# Antibody Fv against an archaeal DUF3795 protein

The target is a DUF3795 domain-containing protein from Archaea; the sequence used may be a single domain of it. Its binding site consists mostly of loops, with a short helical stretch, and mixes aromatic, aliphatic and charged side chains.

Target sequence: MSNLFSPCGINCAACPWYKGEMEPQCAGCYAVEGKPFWGTCEAFSCAAEHGVEHCGLCSDFPCREFMTRYDPREGPENALMRAGLLAYRAKYGDEEALELLEKAESYEKPE

Starting Fv: VH: QVQLVQSGAEVKKPGASVKVSCKASGYTFTNYFIHWVRQAPGQGLEWMGYIIPQNGNAKYNEKFRGKATMTSDTSASTAYMELSSLRSDDTAVYYCARTMFYSLIFYYWGQGTTVTVSS VL: DIVMTQSPSTLSASVGDRVTITCKASQDVSKKLAWYQQKPGKAPKLLISDATKLASGVPSRFSGSGSGTEFTLTISSLQPDDFATYFCQQNKKGPLTFGQGTKLEIK

In silico complex, binder last:
């Protein structure tokens, strides 16, 4: 189980708590079985109840609950990006999804 | 719609303590972190730490460990910060601010609470 | 701790001017940098997140640039409402730290 992804598509590799840049350090959703330092994660519980490792493998994906889970000040872009990541992960697996994330993190647009 | 409303200004003597409140509305209180930031007169902003309302744990900037105590009351959707053993250099405006559990961007701030410590 | 240093500390300008405020980090913060505007007696207001992303409701005359250790906030044509103090803040690593501020005054 990759600790670099959450069931809801949050990128742990970019998270300051996962990286140890903020306290407390987060071990990742799978390592703590959906009980991270901040409480109980509903997205993890839902994925587990549906017998899937992440939301992208759920037959209901992308569900309305997933697509509306974002901060209104950031807008729906977060949900769209997470949905795209999980769809890619579902089809091509963790390694390919991770490679795409790492490319996005370091991407410098050509002049 | 999202609001963080703080308690009123306080005037205290050295050695006293003060408890500032930050009442949240317009969102599910336990889904977000509440941070505290201070601003001394004529100075910049200093991050003090944050409280995790869902479980009551707080994490402090080491500079403020032992000075500040952060708590919350989920039934009242309110975060608190208590300052102990007040000194004149604790005079500042104290802000609360909200973040997501994966983000450190302060979109929403309380209006601030002025704490004045004078002999 | 990551030290954030702004320049200039005070800037005098006229309505219509283009101004640039810089922020230097003592360590690489990638794009984890925010800009805030603060008026007297008010809480800070987010202008820019992730170095370049304009916050909702913020006028397009504000822009941010930079990555790593050097960042700029640019106001392309100053308006009366823009005279305020501006803070940068790194949010890459705890403790979270702010620049000392840049006071933008009317000339």
């Amino acid at each position: 189980m990759s600790n670099l992804f959450s069931p809801c598509g949050i990128n742990c590799a970019a998270c300051p708590w996962y990286k140890g840049e903020m306290e407390p350090q987060c071990a990742g959703c799978y390592a703590v079985e959906g009980k991270p330092f901040w409480g109980t994660c509903e997205a993890f519980s839902c994925a587990a109840e549906h017998g899937v490792e992440h939301c992208g493998l759920c037959s209901d994906f992308p569900c309305r609950e997933f697509m509306t889970r974002y901060d209104p000040r950031e807008g729906p872009e977060n949900a769209l990006m997470r949905a795209g990541l999980l769809a890619y992960r579902a089809k091509y697996g963790d390694e390919e999804a991770l490679e795409l994330l790492e490319k996005a993190e370091s991407y410098e647009k050509p002049e | 719609q999202v609001q963080l409303v703080q308690s009123g200004a306080e005037v205290k003597k050295p050695g006293a303590s003060v408890k500032v409140s930050c009442k949240a509305s317009g969102y599910t209180f336990t889904n977000y972190f509440i941070h505290w930031v201070r601003q001394a007169p004529g100075q910049g902003l200093e991050w003090m730490g944050y409280i995790i309302p869902q479980n009551g744990n707080a994490k402090y900037n080491e500079k403020f460990r032992g000075k500040a105590t952060m708590t919350s009351d989920t039934s009242a959707s309110t975060a608190y910060m208590e300052l102990s053993s007040l000194r004149s250099d604790d005079t500042a405006v104290y802000y609360c601010a909200r973040t997501m559990f994966y983000s450190l961007i302060f979109y929403y701030w309380g209006q601030g609470t002025t704490v004045t410590v004078s002999s | 701790d990551i030290v954030m240093t702004q320049s200039p500390s005070t800037l005098s300008a006229s309505v219509g001017d283009r101004v640039t405020i810089t922020c230097k980090a003592s360590q690489d913060v990638s794009k984890k940098l925010a800009w805030y505007q603060q008026k007297p007696g008010k809480a800070p207001k987010l202008l820019i997140s992730d170095a370049t992303k304009l916050a909702s409701g913020v006028p397009s005359r504000f822009s941010g640039s930079g990555s790593g250790t050097e960042f700029t906030l640019t106001i392309s044509s100053l308006q009366p409402d823009d005279f305020a103090t501006y803070f940068c803040q790194q949010n890459k690593k705890g403790p979270l730290t702010f620049g000392q501020g840049t006071k933008l005054e009317i000339k």

All structures and outcomes here come from computer prediction, with no assay behind them. Numbering is sequential along each chain and follows no antibody scheme. Residues marked heavy or light belong to the antibody, and all others to the target. Each design mutates the running best, initially the starting Fv, and is compared with it. Mutations carry forward only when a design becomes the running best.

## Light CDR3 and heavy CDR1 and CDR2

The first design combines heavy I105Y with light G94N and is predicted to weaken binding greatly. In the starting Fv, heavy Ile105 only grazes target Glu74, while light Gly94 makes a backbone-to-backbone hydrogen bond with target Glu21. Glycine may permit a loop shape that asparagine cannot easily hold, but the mutant has no reliable bound structure to show which mutation is responsible.

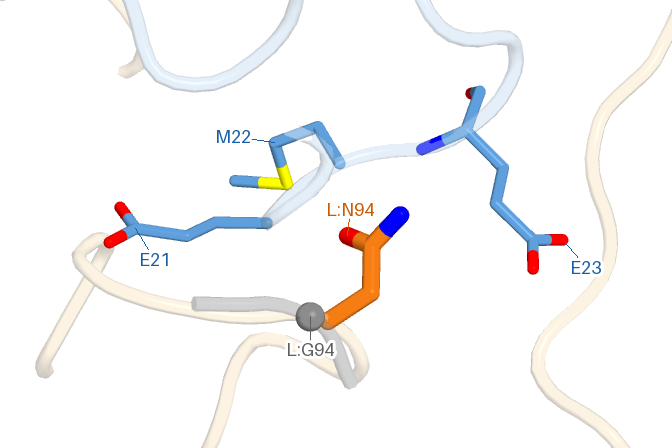
Light G94N is shown near target Glu21, Met22 and Glu23, with the old residue gray, the new side chain orange and the target's residues blue. Here and below, any dashes link polar atoms that lie close in one sampled model; the discussion ignores those that don't recur across predictions.

With heavy Y50F and I52V, computed binding goes down. Heavy Tyr50 lies against target Trp17 and Met22 and hydrogen-bonds to Trp17 and the Glu23 backbone. Phenylalanine, lacking the hydroxyl, loses those bonds and rests on Trp17 and Phe37. Heavy Val52 keeps the isoleucine's contacts with Phe37 and Trp38, but nearby packing loosens, with heavy Trp47 leaving Met22. This wider rearrangement may matter as much as the hydroxyl.

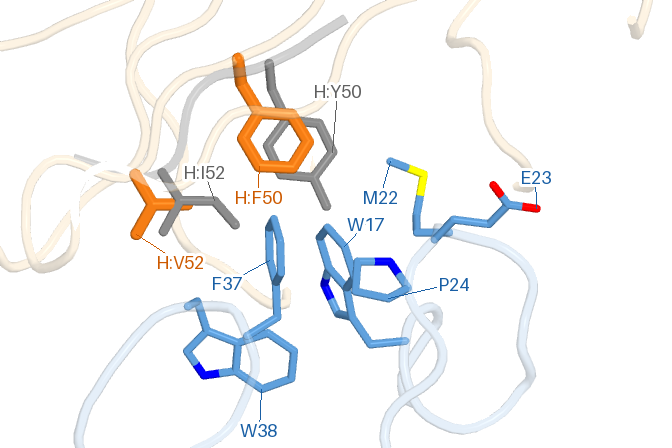
Heavy Y50F and I52V are shown with target Trp17, Met22, Glu23, Phe37 and Trp38.

Heavy F33K with light G94N scores far below the running best. Heavy Phe33 normally sits against target Trp17, Phe37 and Trp38, where burying a lysine's charge is probably costly. The mutant cannot be placed with confidence, however, and light G94N could also account for the drop.

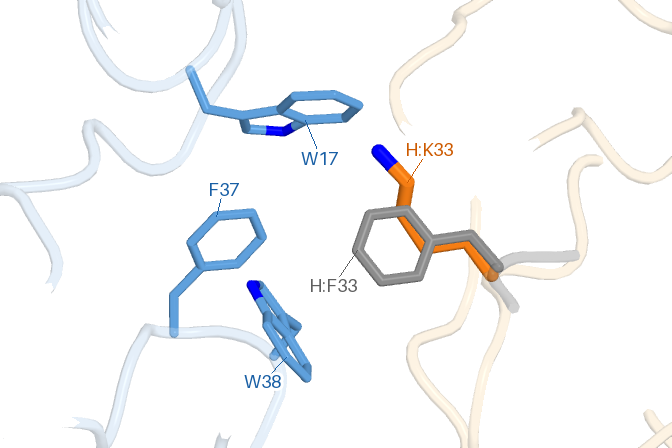
Heavy F33K is laid onto the earlier design's pose beside target Trp17, Phe37 and Trp38.

Heavy Q54S and light K92E together are predicted to be harmless, and the running best stays. Heavy Gln54 touches Trp38 and Gly39 and hydrogen-bonds to the Thr40 backbone; the shorter serine bonds to the Trp38 backbone instead. Light Lys92 forms a salt bridge with Glu21 but lies near the like-charged Lys19, and glutamate switches the bridge to Lys19. Both look like even trades.

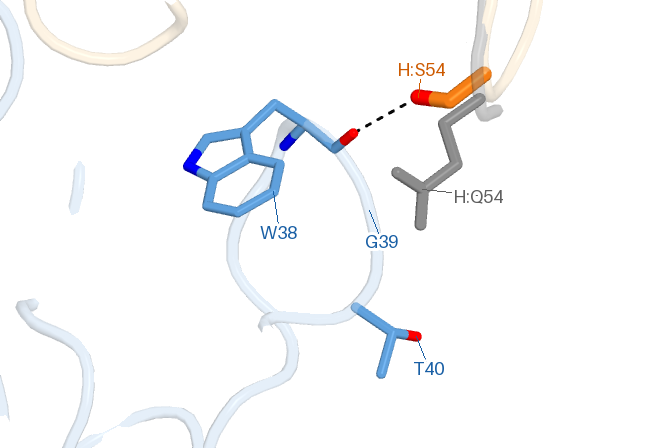
Heavy Q54S appears next to target Trp38, Gly39 and Thr40.

## Heavy-chain loops around target Trp17 and Trp38

The pairing of heavy F33T and F101E is predicted to diminish binding sharply. Threonine makes no lasting contact with the aromatic cluster that heavy Phe33 covers. Heavy Glu101 gives up the phenylalanine's packing against Trp38 for a salt bridge with Arg69. The new charge pair apparently cannot repay the lost ring contacts.

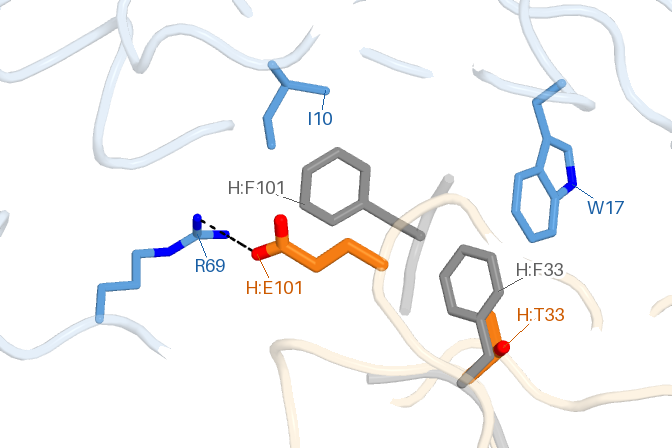
Heavy F101E and F33T are shown with target Ile10, Trp17 and Arg69, the old binder laid onto the new pose.

A design carrying heavy F101W and S103I scores below the running best. Tryptophan meets target Trp38 as heavy Phe101 does. Heavy Ser103 brushes Trp17 and Glu74, and isoleucine brushes only Trp17. Both mutations add bulk, but the contacts do not explain the loss.

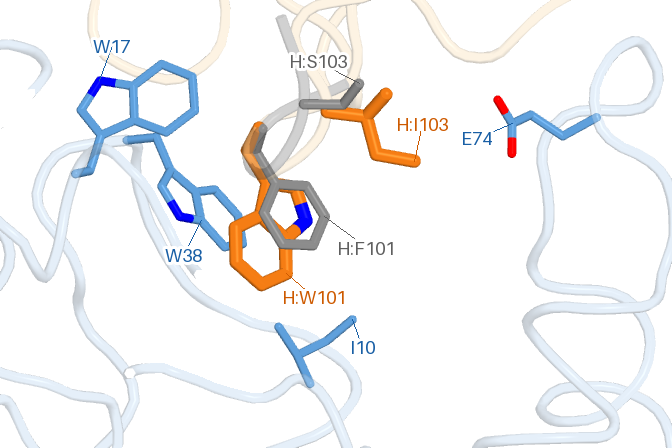
Heavy F101W and S103I are drawn with target Ile10, Trp17, Trp38 and Glu74.

Heavy Y50N plus Y108A is predicted to strengthen binding and becomes the running best. Heavy Asn50 keeps none of the tyrosine's steady contacts, while heavy Ala108 still touches Arg73 despite losing its ring. Elsewhere, heavy Val2 now reaches Arg73, heavy Tyr32 meets Asp71 and heavy Phe101 meets Arg69. Removing bulk may let the Fv settle closer to this target loop, though neither mutation is tested alone.

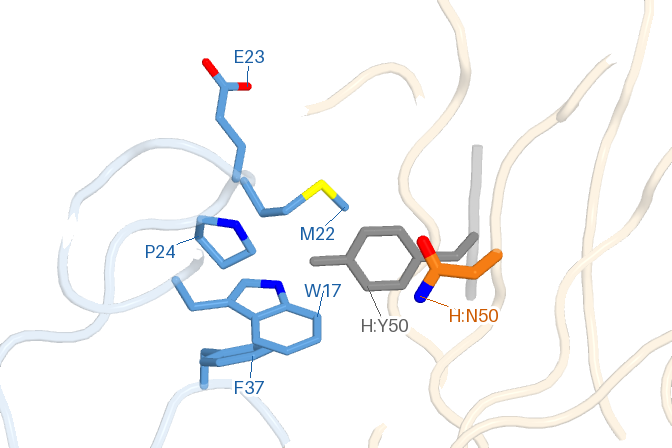
Heavy Y50N is shown among target Trp17, Met22, Glu23, Pro24 and Phe37.

With heavy N50Y and M100Y, computed binding goes up, giving a running best that also retains heavy Ala108. The restored heavy Tyr50 regains its hydrogen bonds to Trp17 and the Glu23 backbone, along with its Met22 contact. Where heavy Met100 only skims Asp71, tyrosine spreads across Arg69, Tyr70 and Asp71. Either ring, or both, could supply the gain.

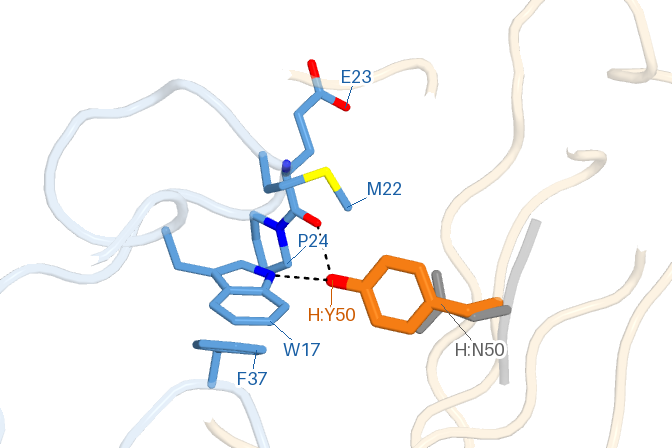
Heavy N50Y is shown among target Trp17, Met22, Glu23, Pro24 and Phe37.

Mutating the same positions by heavy Y50H and Y100Q is predicted to be harmful. Histidine is shorter than tyrosine and makes only glancing contact with Trp17 and Met22, without the hydrogen bonds. Glutamine loses the broad contact from Arg69 to Asp71. Poorer coverage of these patches is a plausible cause.

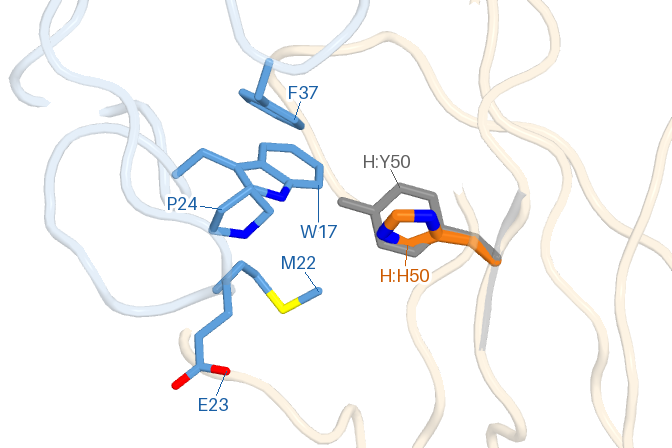
Heavy Y50H appears with target Trp17, Met22, Glu23, Pro24 and Phe37.

## Heavy CDR3 and the edges of the site

Heavy F101L with L104F scores far below the running best. Before mutation, heavy Phe101 touches Ile10, Trp38 and Arg69, and heavy Leu104 fits against Pro16, Trp17 and Met22. No dependable complex emerges for the mutant. Since the swap preserves the loop's overall hydrophobicity, side-chain shape probably matters at one or both positions.

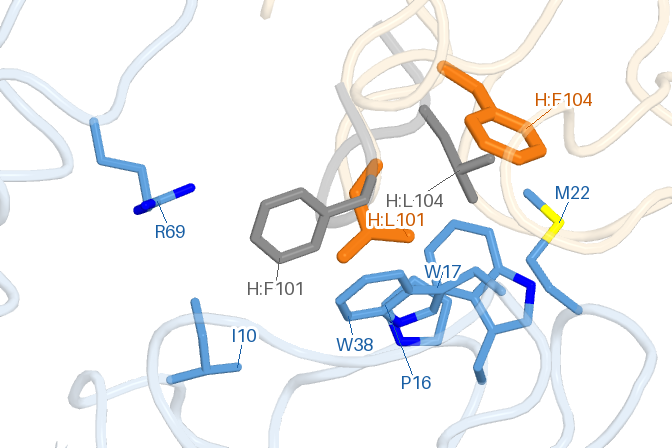
Heavy L104F and F101L are drawn with target Ile10, Pro16, Trp17, Met22, Trp38 and Arg69.

The combination of heavy N55W and F101V is predicted to weaken binding. Heavy Trp55 preserves the asparagine's hydrogen bond to the Phe37 backbone and adds packing from Phe37 to Gly39. Heavy Val101 holds on to Trp38 but no longer reaches Ile10 or Arg69, and neighboring heavy Tyr102 shifts from Glu74 and Asn78 toward Trp38. The losses in heavy CDR3 may outweigh the added surface.

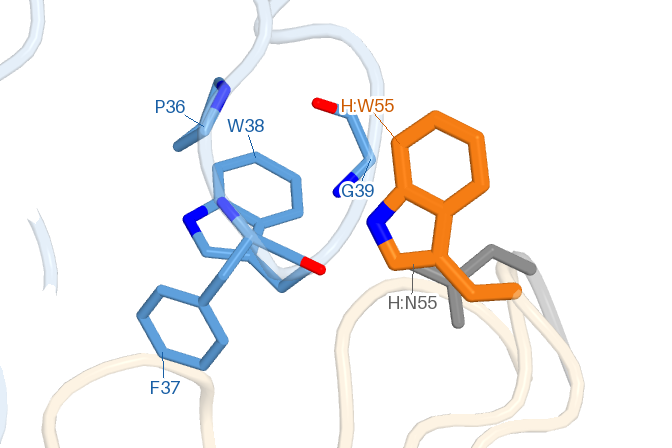
Heavy N55W is shown beside target Pro36, Phe37, Trp38 and Gly39.

With heavy F33R and Y102A, computed binding goes down steeply. Arginine brings a charge to the position facing Trp17, Phe37 and Trp38. Alanine removes the side chain of heavy Tyr102, which touches Ile10 and Asn78 and hydrogen-bonds to Glu74 and Asn78. The mutant's placement is uncertain, but lost hydrophobic packing is a reasonable guess.

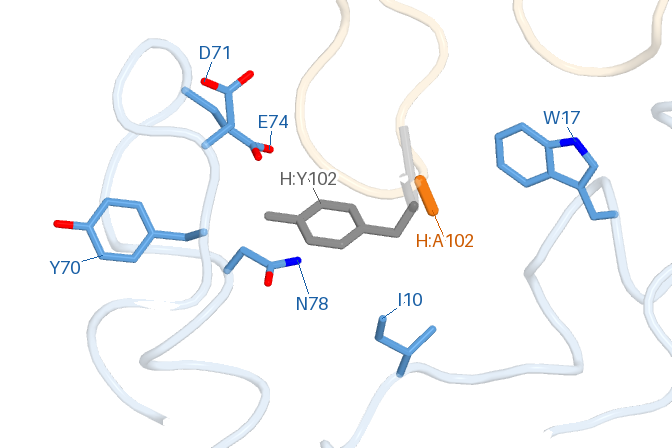
Heavy Y102A is laid onto the earlier design's pose near target Ile10, Trp17, Glu74 and Asn78.

Heavy Y100T with light K92Y scores about level with the running best and is not kept. Threonine gives up the tyrosine's packing from Arg69 to Asp71, while light Tyr92 rests against Glu21 in place of the salt bridge. Heavy Tyr50 gains packing with Trp17, and heavy Ala108 with Arg73, which may compensate. A ring at heavy position 100 thus seems dispensable in this pairing.

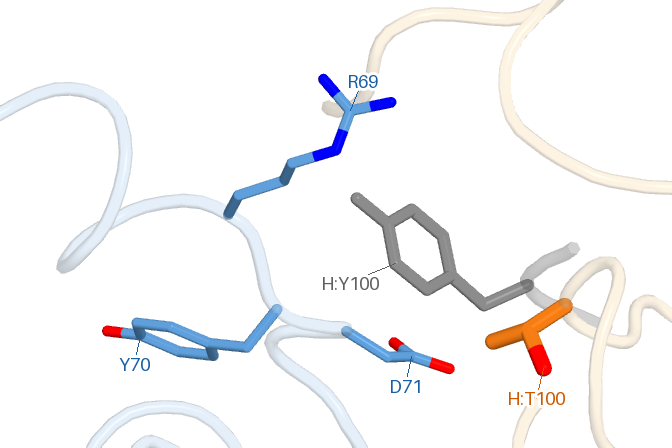
Heavy Y100T appears alongside target Arg69, Tyr70 and Asp71.

Heavy Y102R and light L96R are together predicted to diminish binding severely. Heavy Tyr102 lies against target Ile10, and light Leu96 sits just within reach of Met22. The prediction yields no trustworthy arrangement for the mutant. Both arginines would bring large, charged groups toward nonpolar side chains, a likely mismatch.

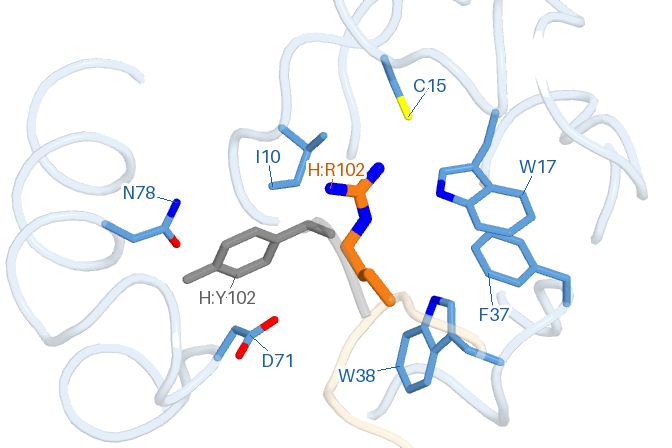
Heavy Y102R is drawn with target Ile10, Cys15, Trp17, Phe37, Trp38, Asp71 and Asn78.

Heavy Y102P and I105K are together predicted to boost binding, and this design becomes the running best. Proline forgoes the tyrosine's hydrogen bonds to Glu74 and Asn78 and nestles against Ile10 and Trp17. Heavy Lys105 forms a salt bridge with Glu74, where isoleucine has no lasting contact. Heavy Phe101 also leaves Arg69 and gains Cys15 and Trp17. The compact, rigid proline may seat the loop deeper in the hydrophobic patch while lysine takes over Glu74.

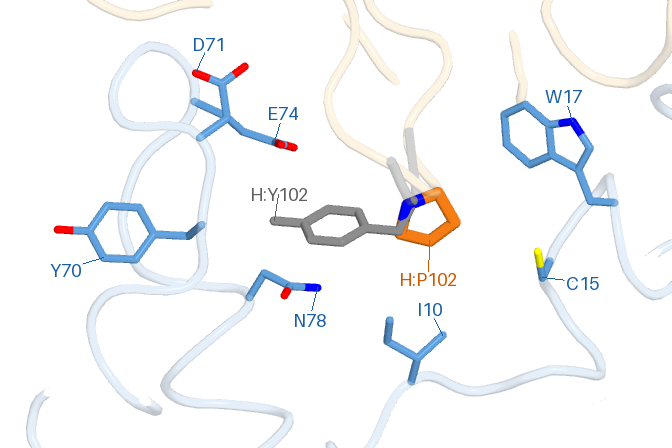
Heavy Y102P is shown with target Ile10, Cys15, Trp17, Glu74 and Asn78.

Heavy K59S plus Y107G leaves computed binding about unchanged, so the running best stands. Serine exchanges the lysine's packing against Glu23 and Pro24 for a hydrogen bond to the Glu23 backbone. Glycine loses the tyrosine's packing against Arg73 and Glu74 but still bonds to Arg73 through its own backbone. That bond needs no side chain, which may explain the tolerance.

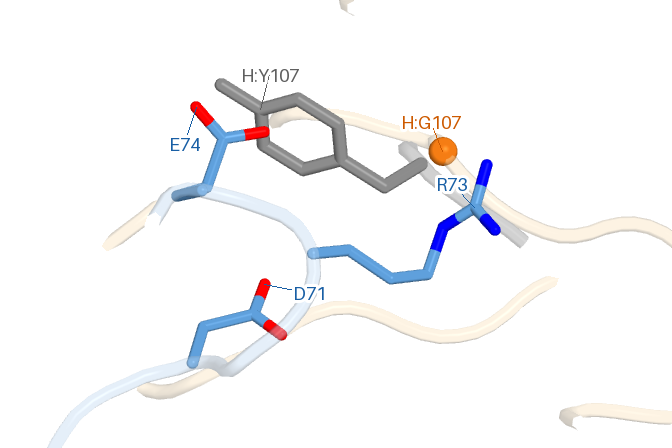
Heavy Y107G appears near target Asp71, Arg73 and Glu74.

Heavy P102Y with light K92Y scores below the running best. Heavy Tyr102 recovers its hydrogen bond to Asn78 but lacks the proline's Trp17 contact, and heavy Phe101 retreats from Cys15 and Trp17 to Arg69. Light Tyr92 loses the Glu21 salt bridge and hardly engages the target. Because light K92Y is tolerated in an earlier pairing, losing the proline is the likelier cause, though this is unproven.

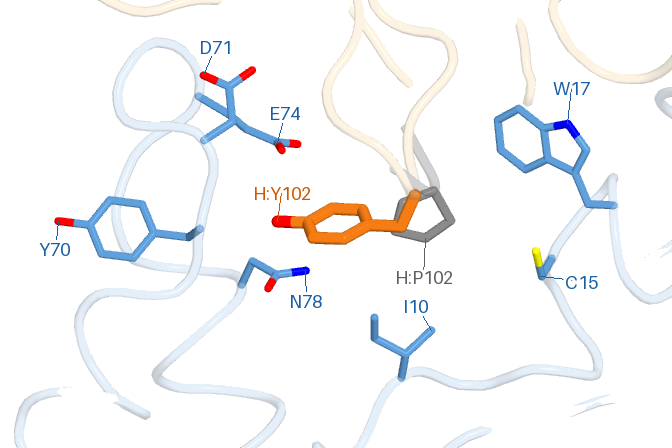
Heavy P102Y is shown with target Ile10, Cys15, Trp17, Glu74 and Asn78.

## The whole interface

The best design overall carries heavy M100Y, Y102P, I105K and Y108A. Its computed binding is far above that of the starting Fv, and its interface is predicted with confidence.

Final Fv: VH: QVQLVQSGAEVKKPGASVKVSCKASGYTFTNYFIHWVRQAPGQGLEWMGYIIPQNGNAKYNEKFRGKATMTSDTSASTAYMELSSLRSDDTAVYYCARTYFPSLKFYAWGQGTTVTVSS VL: DIVMTQSPSTLSASVGDRVTITCKASQDVSKKLAWYQQKPGKAPKLLISDATKLASGVPSRFSGSGSGTEFTLTISSLQPDDFATYFCQQNKKGPLTFGQGTKLEIK

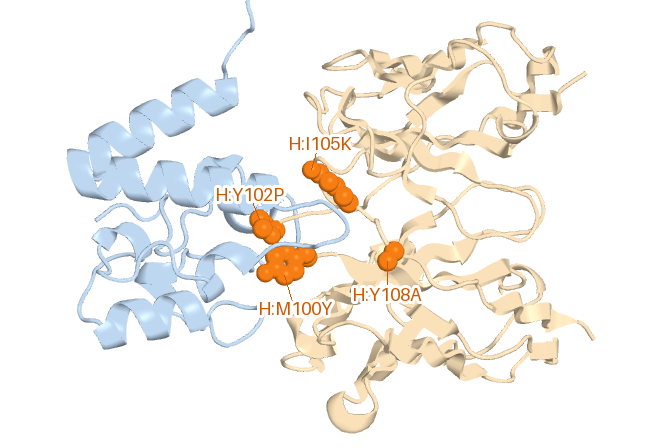
The final complex is shown with the target pale blue, the binder pale orange and the side chains that differ from the start as orange spheres.

The predictions favor a closely fitted hydrophobic center over target Ile10, Trp17, Met22, Phe37 and Trp38. Phenylalanines at heavy 33 and 101, proline at heavy 102 and leucine at heavy 104 supply it, helped by heavy Trp47 and heavy Ile52. Tyrosine at heavy 50 adds hydrogen bonds, although one improved design does without it. Because the mutations come in pairs, these preferences are inferences.

Around that center, the predictions favor complementary charges, with heavy Arg98 facing target Asp71 and heavy Lys105 facing target Glu74. A small side chain at heavy 108 suits the approach to Arg73. Heavy positions 54, 59, 100 and 107 and light position 92 each accept a substitution in at least one pairing.

The changes to avoid, going by the designs predicted to bind more weakly, are polar or charged replacements for heavy Phe33, replacements for heavy Phe101 or heavy Leu104, arginines beside the nonpolar patch, and asparagine in place of light Gly94.